The surface this binder covers is a β-strand and a neighbouring helix, where hydrophobic side chains lie among charged ones. It belongs to the ABC-type transport auxiliary lipoprotein component domain-containing protein of Vibrio cidicii. All structures and binding changes described here are computed, not measured in the lab.

Target sequence: MIRWLTVLLSVVMFGCSSNTQEHPINYFLLDNTFNTSALESHEKQTLLVVYPVTLSSHLDTPSIIYQKTDTQVVKAQRNQWADSLSNQITKKLVQSLRHSQERYWPIELNALVTQKKNKLQISLTKFNGTFSGDAEIQGEWTLFDTQNRLVINRSFLITVPLQEEGYRALVKALSTGVDLIGDEISTQLTTTKAKSETQTKG

Starting minibinder, 81 residues long: MSEEEFYKKLERIKERISKELNTKNVGKIEFVDGIVYYFFKDRKTGRARGLLAVDPEKQEFRGRFVDEKDAEKVLKIIEEA

Modelled complex:
């Protein structure tokens, strides 16, 4: 009787101490807003080459980032980008620009293209969540014309509220933020002043 | 106009754009020169509909919308606010 109780207690003790389950790493892709749309270049469109997005070195990591303070970030241990963040943002921007304006035909950098082209460069210094419940994207973009002259350079800070807590909501908000970069660039590229620009003083 | 009154007007404009155009404000962009863009997407489809450009220093509002009829509605909303 005592011998069986000792064995049972030992089994229970080993069972409790053998709980070594590991939590899986979650891998994320940016949302593909235009997955079902097919667009083709139009002969009146001028090429726009979108260079690979440059990231500050702390962003160039598999980990999804939260900004804790102006000088401190948290790198998620179990929530990661499934693919290069630069690659994902670049591809998403090309698609966003294709759908948000018709004057230019955006393509990724391709050394075989010999046509006249404009060049778009984007540099990001923030691509993160905040503890206040936002996604933040900070950086600048630069446009060069077909003669390699600087046309415009704009610095920006994008804020998109999370719909709920968690990394899934953060990825959705960051994805929305990338599309907002595309919308800003498209606004500047098309010069829609005569068509849709309205102004009043408050 | 006082700073408080200006931001109350901004919130009224954003609310009317959301309600009357059936859109949702999905975020904002702040620029170094102090200009702010508020972006609006279709509430049902999530497609981009336009933006409200705001200059707090000049106390100016400007709509830039894809559809001309939407742009006209936003102009009216700004004027009435």

The binder's second strand pairs with the target strand through backbone hydrogen bonds, Lys28 to target Thr159 and Glu30 to target Leu157. Its third strand lies against the target helix, and its fifth follows the target's C-terminal tail. Each candidate is built on the running best, initially the starting design.

## Candidate 1: position 31

According to the prediction, p.Phe31Thr makes the binder about equally good at holding the target. Phe31, on the second strand, rests against target Arg154, Phe156 and Glu184, whereas threonine only grazes Arg154 and Ser155. Binder Lys28 loses its backbone bond, and Phe39 leaves target Leu180. New contacts may compensate: binder Tyr37 hydrogen-bonds to Arg154, and binder Ile29 reaches Glu184. Phenylalanine stays.

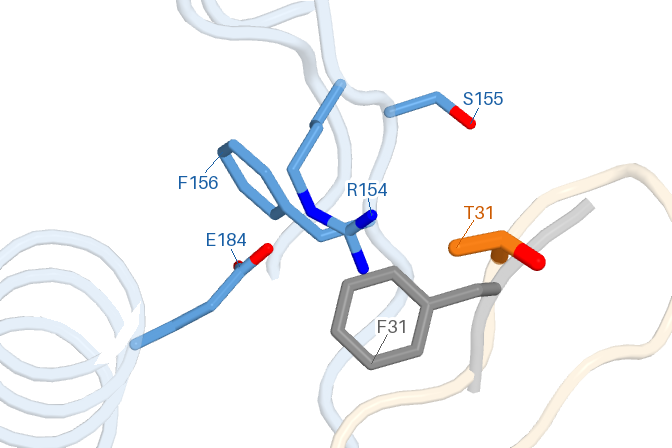
The p.Phe31Thr site, with the old side chain gray, the new one orange, and target Arg154, Ser155, Phe156 and Glu184 blue. In every panel, a dashed line is a polar contact in that particular model; the description keeps to bonds found in a majority of the models.

## Candidate 2: positions 30 and 71

For p.Glu30Ser + p.Ala71Leu, modelled binding is roughly equal to that of the running best. Serine keeps the bond to target Leu157, as suits an interaction made by the backbone. Residue 71, in the binder's second helix, only brushes target Thr198 as either alanine or leucine. Binder Met1 and Glu60 lose contacts with the tail at little apparent cost. Neither mutation is kept.

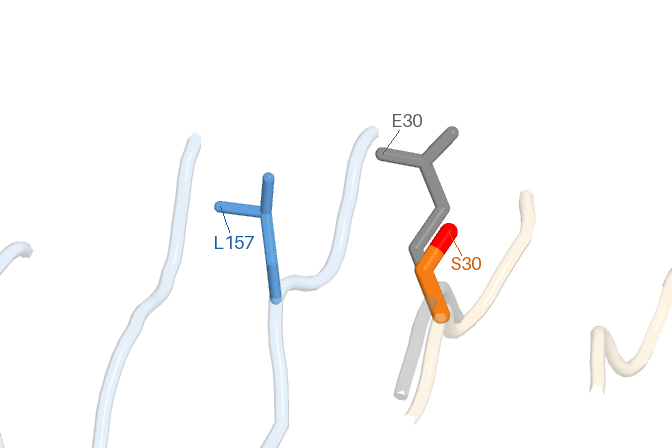
The p.Glu30Ser mutation beside target Leu157.

## Candidate 3: positions 29 and 75

With p.Ile29Phe + p.Leu75Asn introduced, predicted affinity falls. Ile29, on the second strand, nestles against target Ile158 and Leu180, while Leu75, in the second helix, meets target Thr198. The mutant cannot be placed reliably on the target. A crowding ring, a lost hydrophobic contact or both could be responsible, and the pair is dropped.

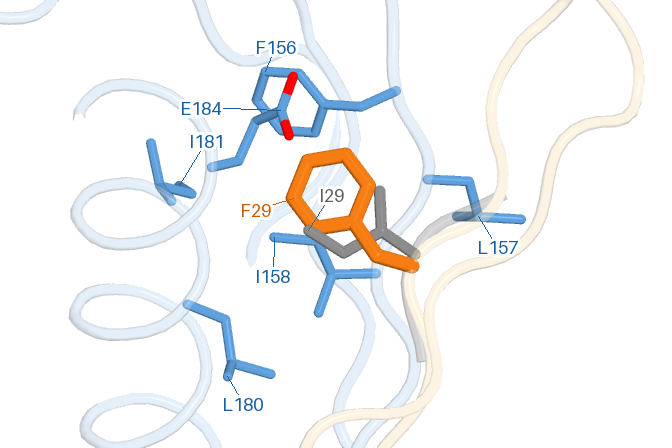
The p.Ile29Phe mutation among target Phe156, Ile158, Leu180, Ile181 and Glu184.

## Candidate 4: position 29

The prediction is that p.Ile29Tyr makes the binder worse at holding the target. No dependable arrangement of the complex emerges. Isoleucine bridges the target's strand and helix through Ile158 and Leu180, a space that plausibly suits neither a broad ring nor its hydroxyl. Ile29 stays.

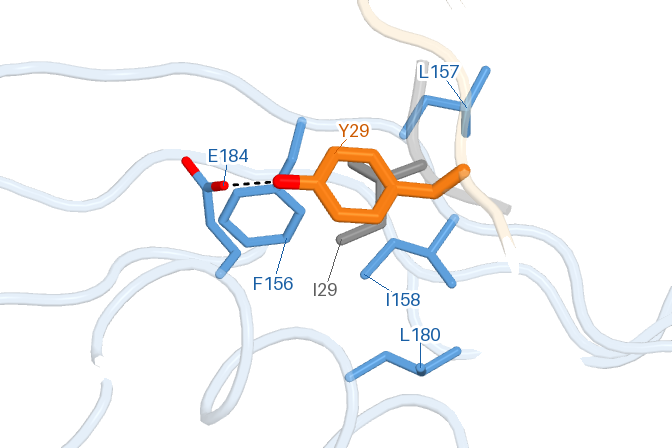
The p.Ile29Tyr mutation with target Phe156, Ile158, Leu180 and Glu184.

## Candidate 5: position 64

For p.Arg64Ile, computed binding is better than that of the running best. Arg64, on the fifth strand, leans on target Thr187, which isoleucine scarcely reaches. Elsewhere, binder Ile29 gains contact with target Glu184, and binder Met1 leaves target Gly202. These contacts do not readily explain the gain, although a β-branched residue may steady the strand. The mutation is carried forward.

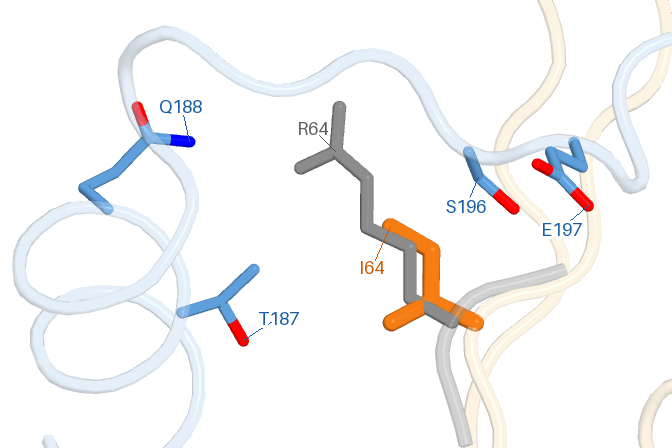
The p.Arg64Ile mutation near target Thr187, Gln188, Ser196 and Glu197.

## Candidate 6: position 31

With p.Phe31Ser introduced, expected affinity falls sharply, and the binder's placement becomes uncertain. Serine removes the ring that covers target Arg154, Phe156 and Glu184. Ring loss alone is an incomplete explanation, since threonine is tolerated in the starting design. Threonine's extra methyl group and greater preference for strands may matter, as may the changed background. Phe31 is retained.

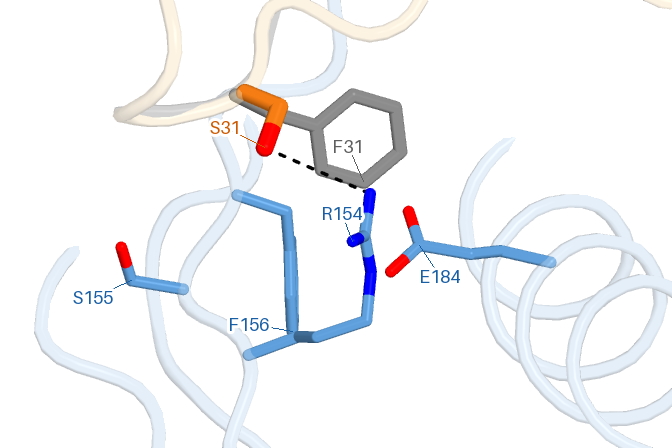
The p.Phe31Ser mutation facing target Arg154, Ser155, Phe156 and Glu184.

## Candidate 7: position 66

According to the prediction, p.Val66Lys improves the binder's hold on the target. Valine at this loop position has no consistent partner, whereas lysine donates a hydrogen bond to the backbone of target Ser100. Its long, flexible side chain probably supplies reach that valine lacks. Lys66 joins the running best.

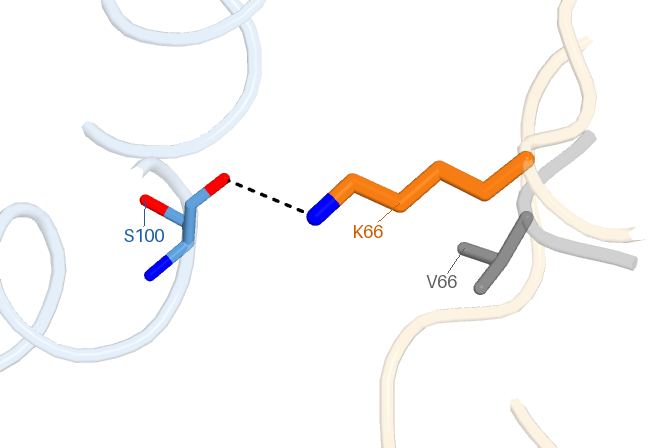
The p.Val66Lys mutation with target Ser100.

## Candidate 8: position 29

For p.Ile29Leu, modelled binding is far worse than that of the running best. No trustworthy pose shows what becomes of the packing against target Ile158 and Leu180. Leucine matches isoleucine in size and is similarly hydrophobic, but branches one carbon farther out, which suggests that shape or strand preference matters here. The mutation is discarded.

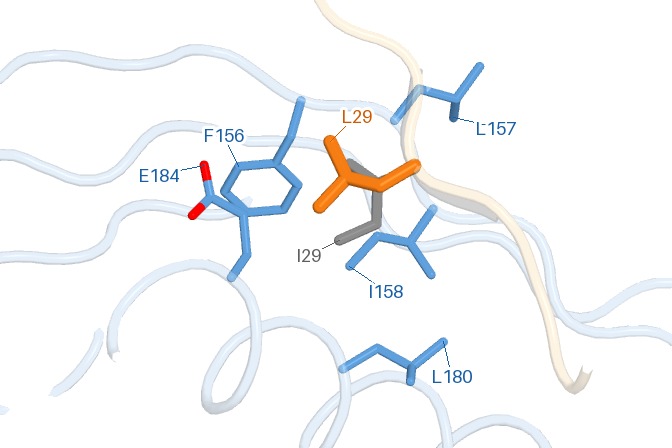
The p.Ile29Leu mutation amid target Phe156, Ile158, Leu180 and Glu184.

## Candidate 9: positions 27 and 30

With p.Gly27Val + p.Glu30Arg introduced, predicted affinity drops steeply, leaving no reliable picture of the complex. Gly27, in the loop before the second strand, skims target Thr159, Val160, Pro161 and Leu180. Valine could crowd that approach or strain the loop, while arginine reverses the charge beside target Leu157. Their effects cannot be separated, and neither is kept.

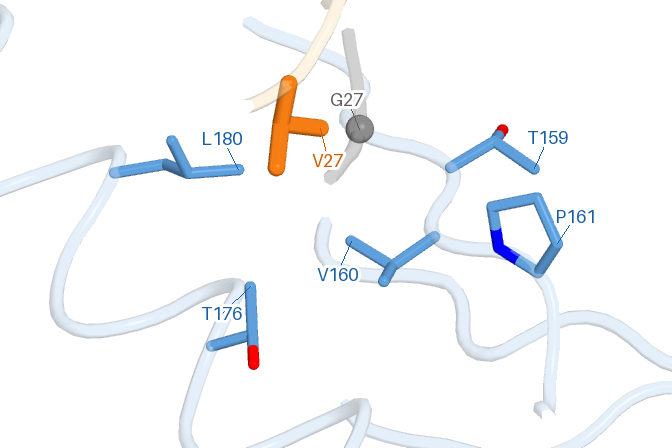
The p.Gly27Val mutation near target Thr159, Val160, Pro161, Thr176 and Leu180.

## Candidate 10: positions 31 and 37

In the prediction, p.Phe31His + p.Tyr37Arg makes the binder much worse at holding the target. Histidine hydrogen-bonds to target Arg154, Glu184 and the Ser155 backbone, but gives up the packing on Phe156. On the third strand, arginine replaces a lightly touching tyrosine and sets a positive charge near target Arg154. Repulsion and lost aromatic contact may outweigh both the new bonds and an added contact between binder Val26 and target Leu180. The running best stands.

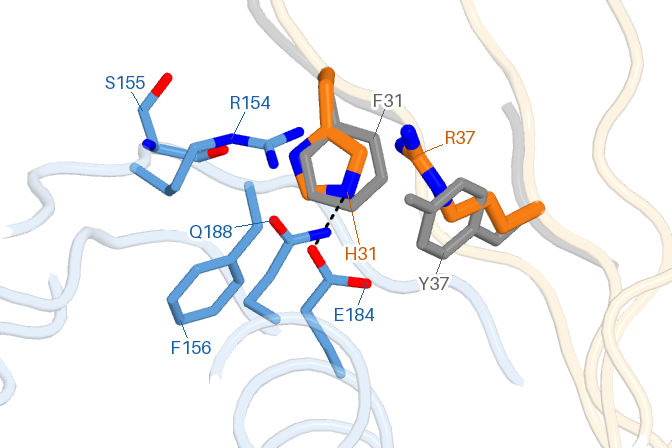
The p.Phe31His + p.Tyr37Arg mutations with target Arg154, Ser155, Phe156, Glu184 and Gln188.

## Candidate 11: position 29

For p.Ile29Glu, expected binding is far weaker than that of the running best, and the bound arrangement is unresolved. A carboxylate in isoleucine's place would face hydrophobic target Ile158 and Leu180, close to acidic Glu184. Shedding water there is probably costly, and like charges may add repulsion. Isoleucine remains.

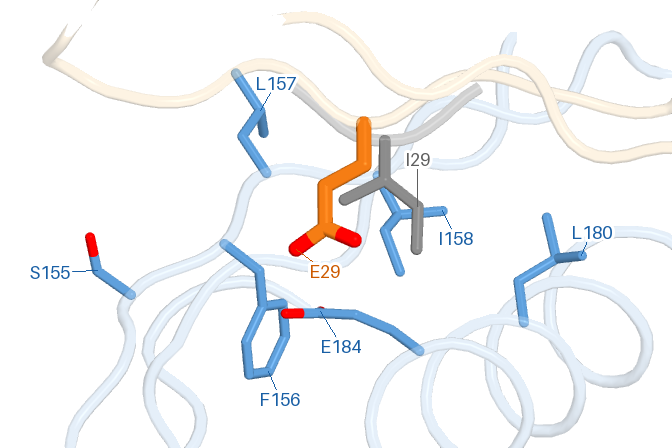
The p.Ile29Glu mutation beside target Phe156, Ile158, Leu180 and Glu184.

## Candidate 12: position 26

With p.Val26Ile introduced, computed affinity falls. This loop residue trades its contact with target Thr176 for one with Leu180, and binder Lys24 loses its hydrogen bond to target Gln163. The extra carbon may nudge the loop out of a favorable position. Valine stays.

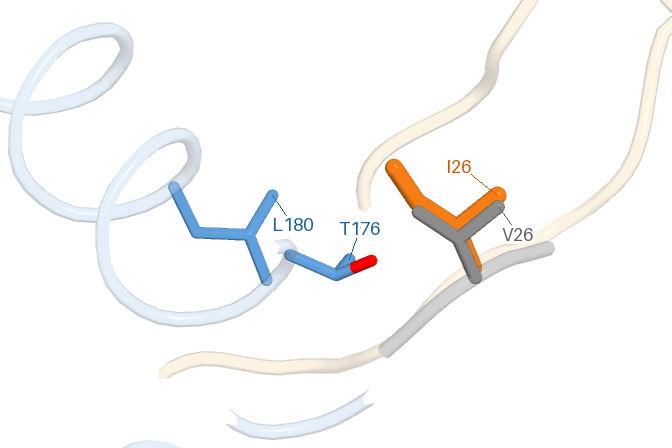
The p.Val26Ile mutation with target Thr176 and Leu180.

## Candidate 13: positions 32 and 48

According to the prediction, p.Val32Glu + p.Ala48Phe makes the binder better at holding the target. Both positions lie in loops. Glutamate preserves valine's contact with target Ser155, while phenylalanine settles against target Asp183, which alanine hardly reaches. Binder Ile29 also picks up target Phe156. The ring's larger surface or an acidic group in the neighbourhood of target Arg154 could help, but neither is tested alone. Both mutations are carried forward.

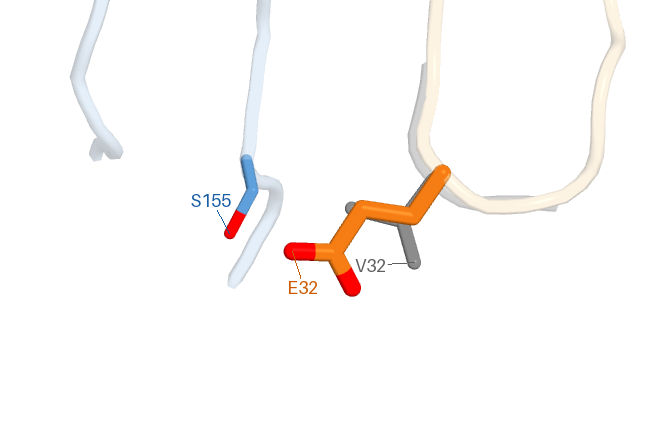
The p.Val32Glu mutation next to target Ser155.

## Candidate 14: position 51

For p.Leu51Phe, modelled binding is about level with that of the running best. Either side chain on the fourth strand rests on target Thr187. With the ring present, binder Ile64 loses contact with Thr187, binder Ile29 leaves target Phe156, and binder Lys41 gives up a salt bridge to target Asp183. The contacts do not explain why these losses cost so little. Leucine is retained.

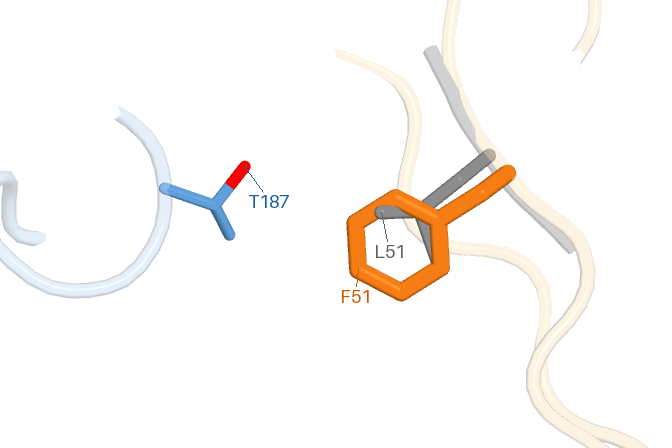
The p.Leu51Phe mutation against target Thr187.

## Candidate 15: positions 30 and 39

With p.Glu30Gln + p.Phe39Pro introduced, predicted affinity rises. Glutamine keeps the backbone bond to target Leu157 and also packs against it. On the third strand, proline touches target Leu180 but lacks phenylalanine's contacts with Asp183 and Glu184. Binder Val26 and Ile29 part from target Thr176 and Phe156, respectively. A neutral amide may suit Leu157 better than a charge does, but proline usually disrupts strands, and the contacts explain the gain only in part. The mutations are kept together.

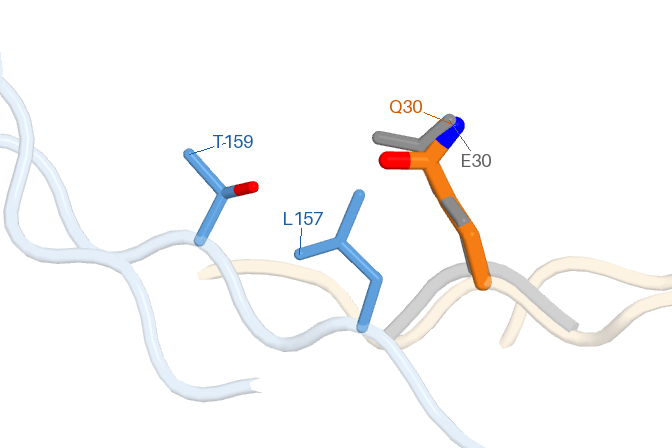
The p.Glu30Gln mutation alongside target Leu157 and Thr159.

## The resulting design

Candidate 15 is the overall best, with predicted binding far better than that of the start. It carries p.Glu30Gln + p.Val32Glu + p.Phe39Pro + p.Ala48Phe + p.Arg64Ile + p.Val66Lys.

Final sequence: MSEEEFYKKLERIKERISKELNTKNVGKIQFEDGIVYYPFKDRKTGRFRGLLAVDPEKQEFRGIFKDEKDAEKVLKIIEEA

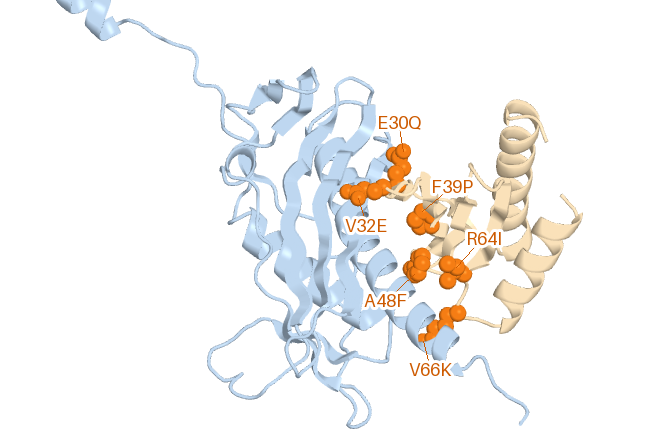
The whole final complex, with the target pale blue, the binder pale orange, and side chains that differ from the start as orange spheres.

## What this target wants

The predictions favor a binder strand that pairs with target Leu157 and Thr159 through the backbone of positions 30 and 28. Between them, position 29 calls for isoleucine against target Ile158 and Leu180, since candidates with aromatic residues, glutamate or even leucine all fare worse. Position 31 suits phenylalanine over target Arg154, Phe156 and Glu184, with threonine tolerated in the starting background. Position 30 accepts serine or glutamine in the combinations tried.

Around this core, the favored design sets Pro39 on target Leu180, Lys41 and Phe48 on Asp183, Leu51 and Ile64 on Thr187, Tyr37 by Glu184 and Gln188, and Glu32 on Ser155. Gln30 with Pro39, and Glu32 with Phe48, are supported only as pairs. Lysine is favored at position 66, although its bond to target Ser100 is not evident in the final complex.

The predictions argue against serine at binder position 31 and against enlarging Val26 to isoleucine. On the less certain evidence of paired mutations, they also discourage bulk at Gly27, arginine at position 30, histidine at position 31, and a positive charge facing target Arg154.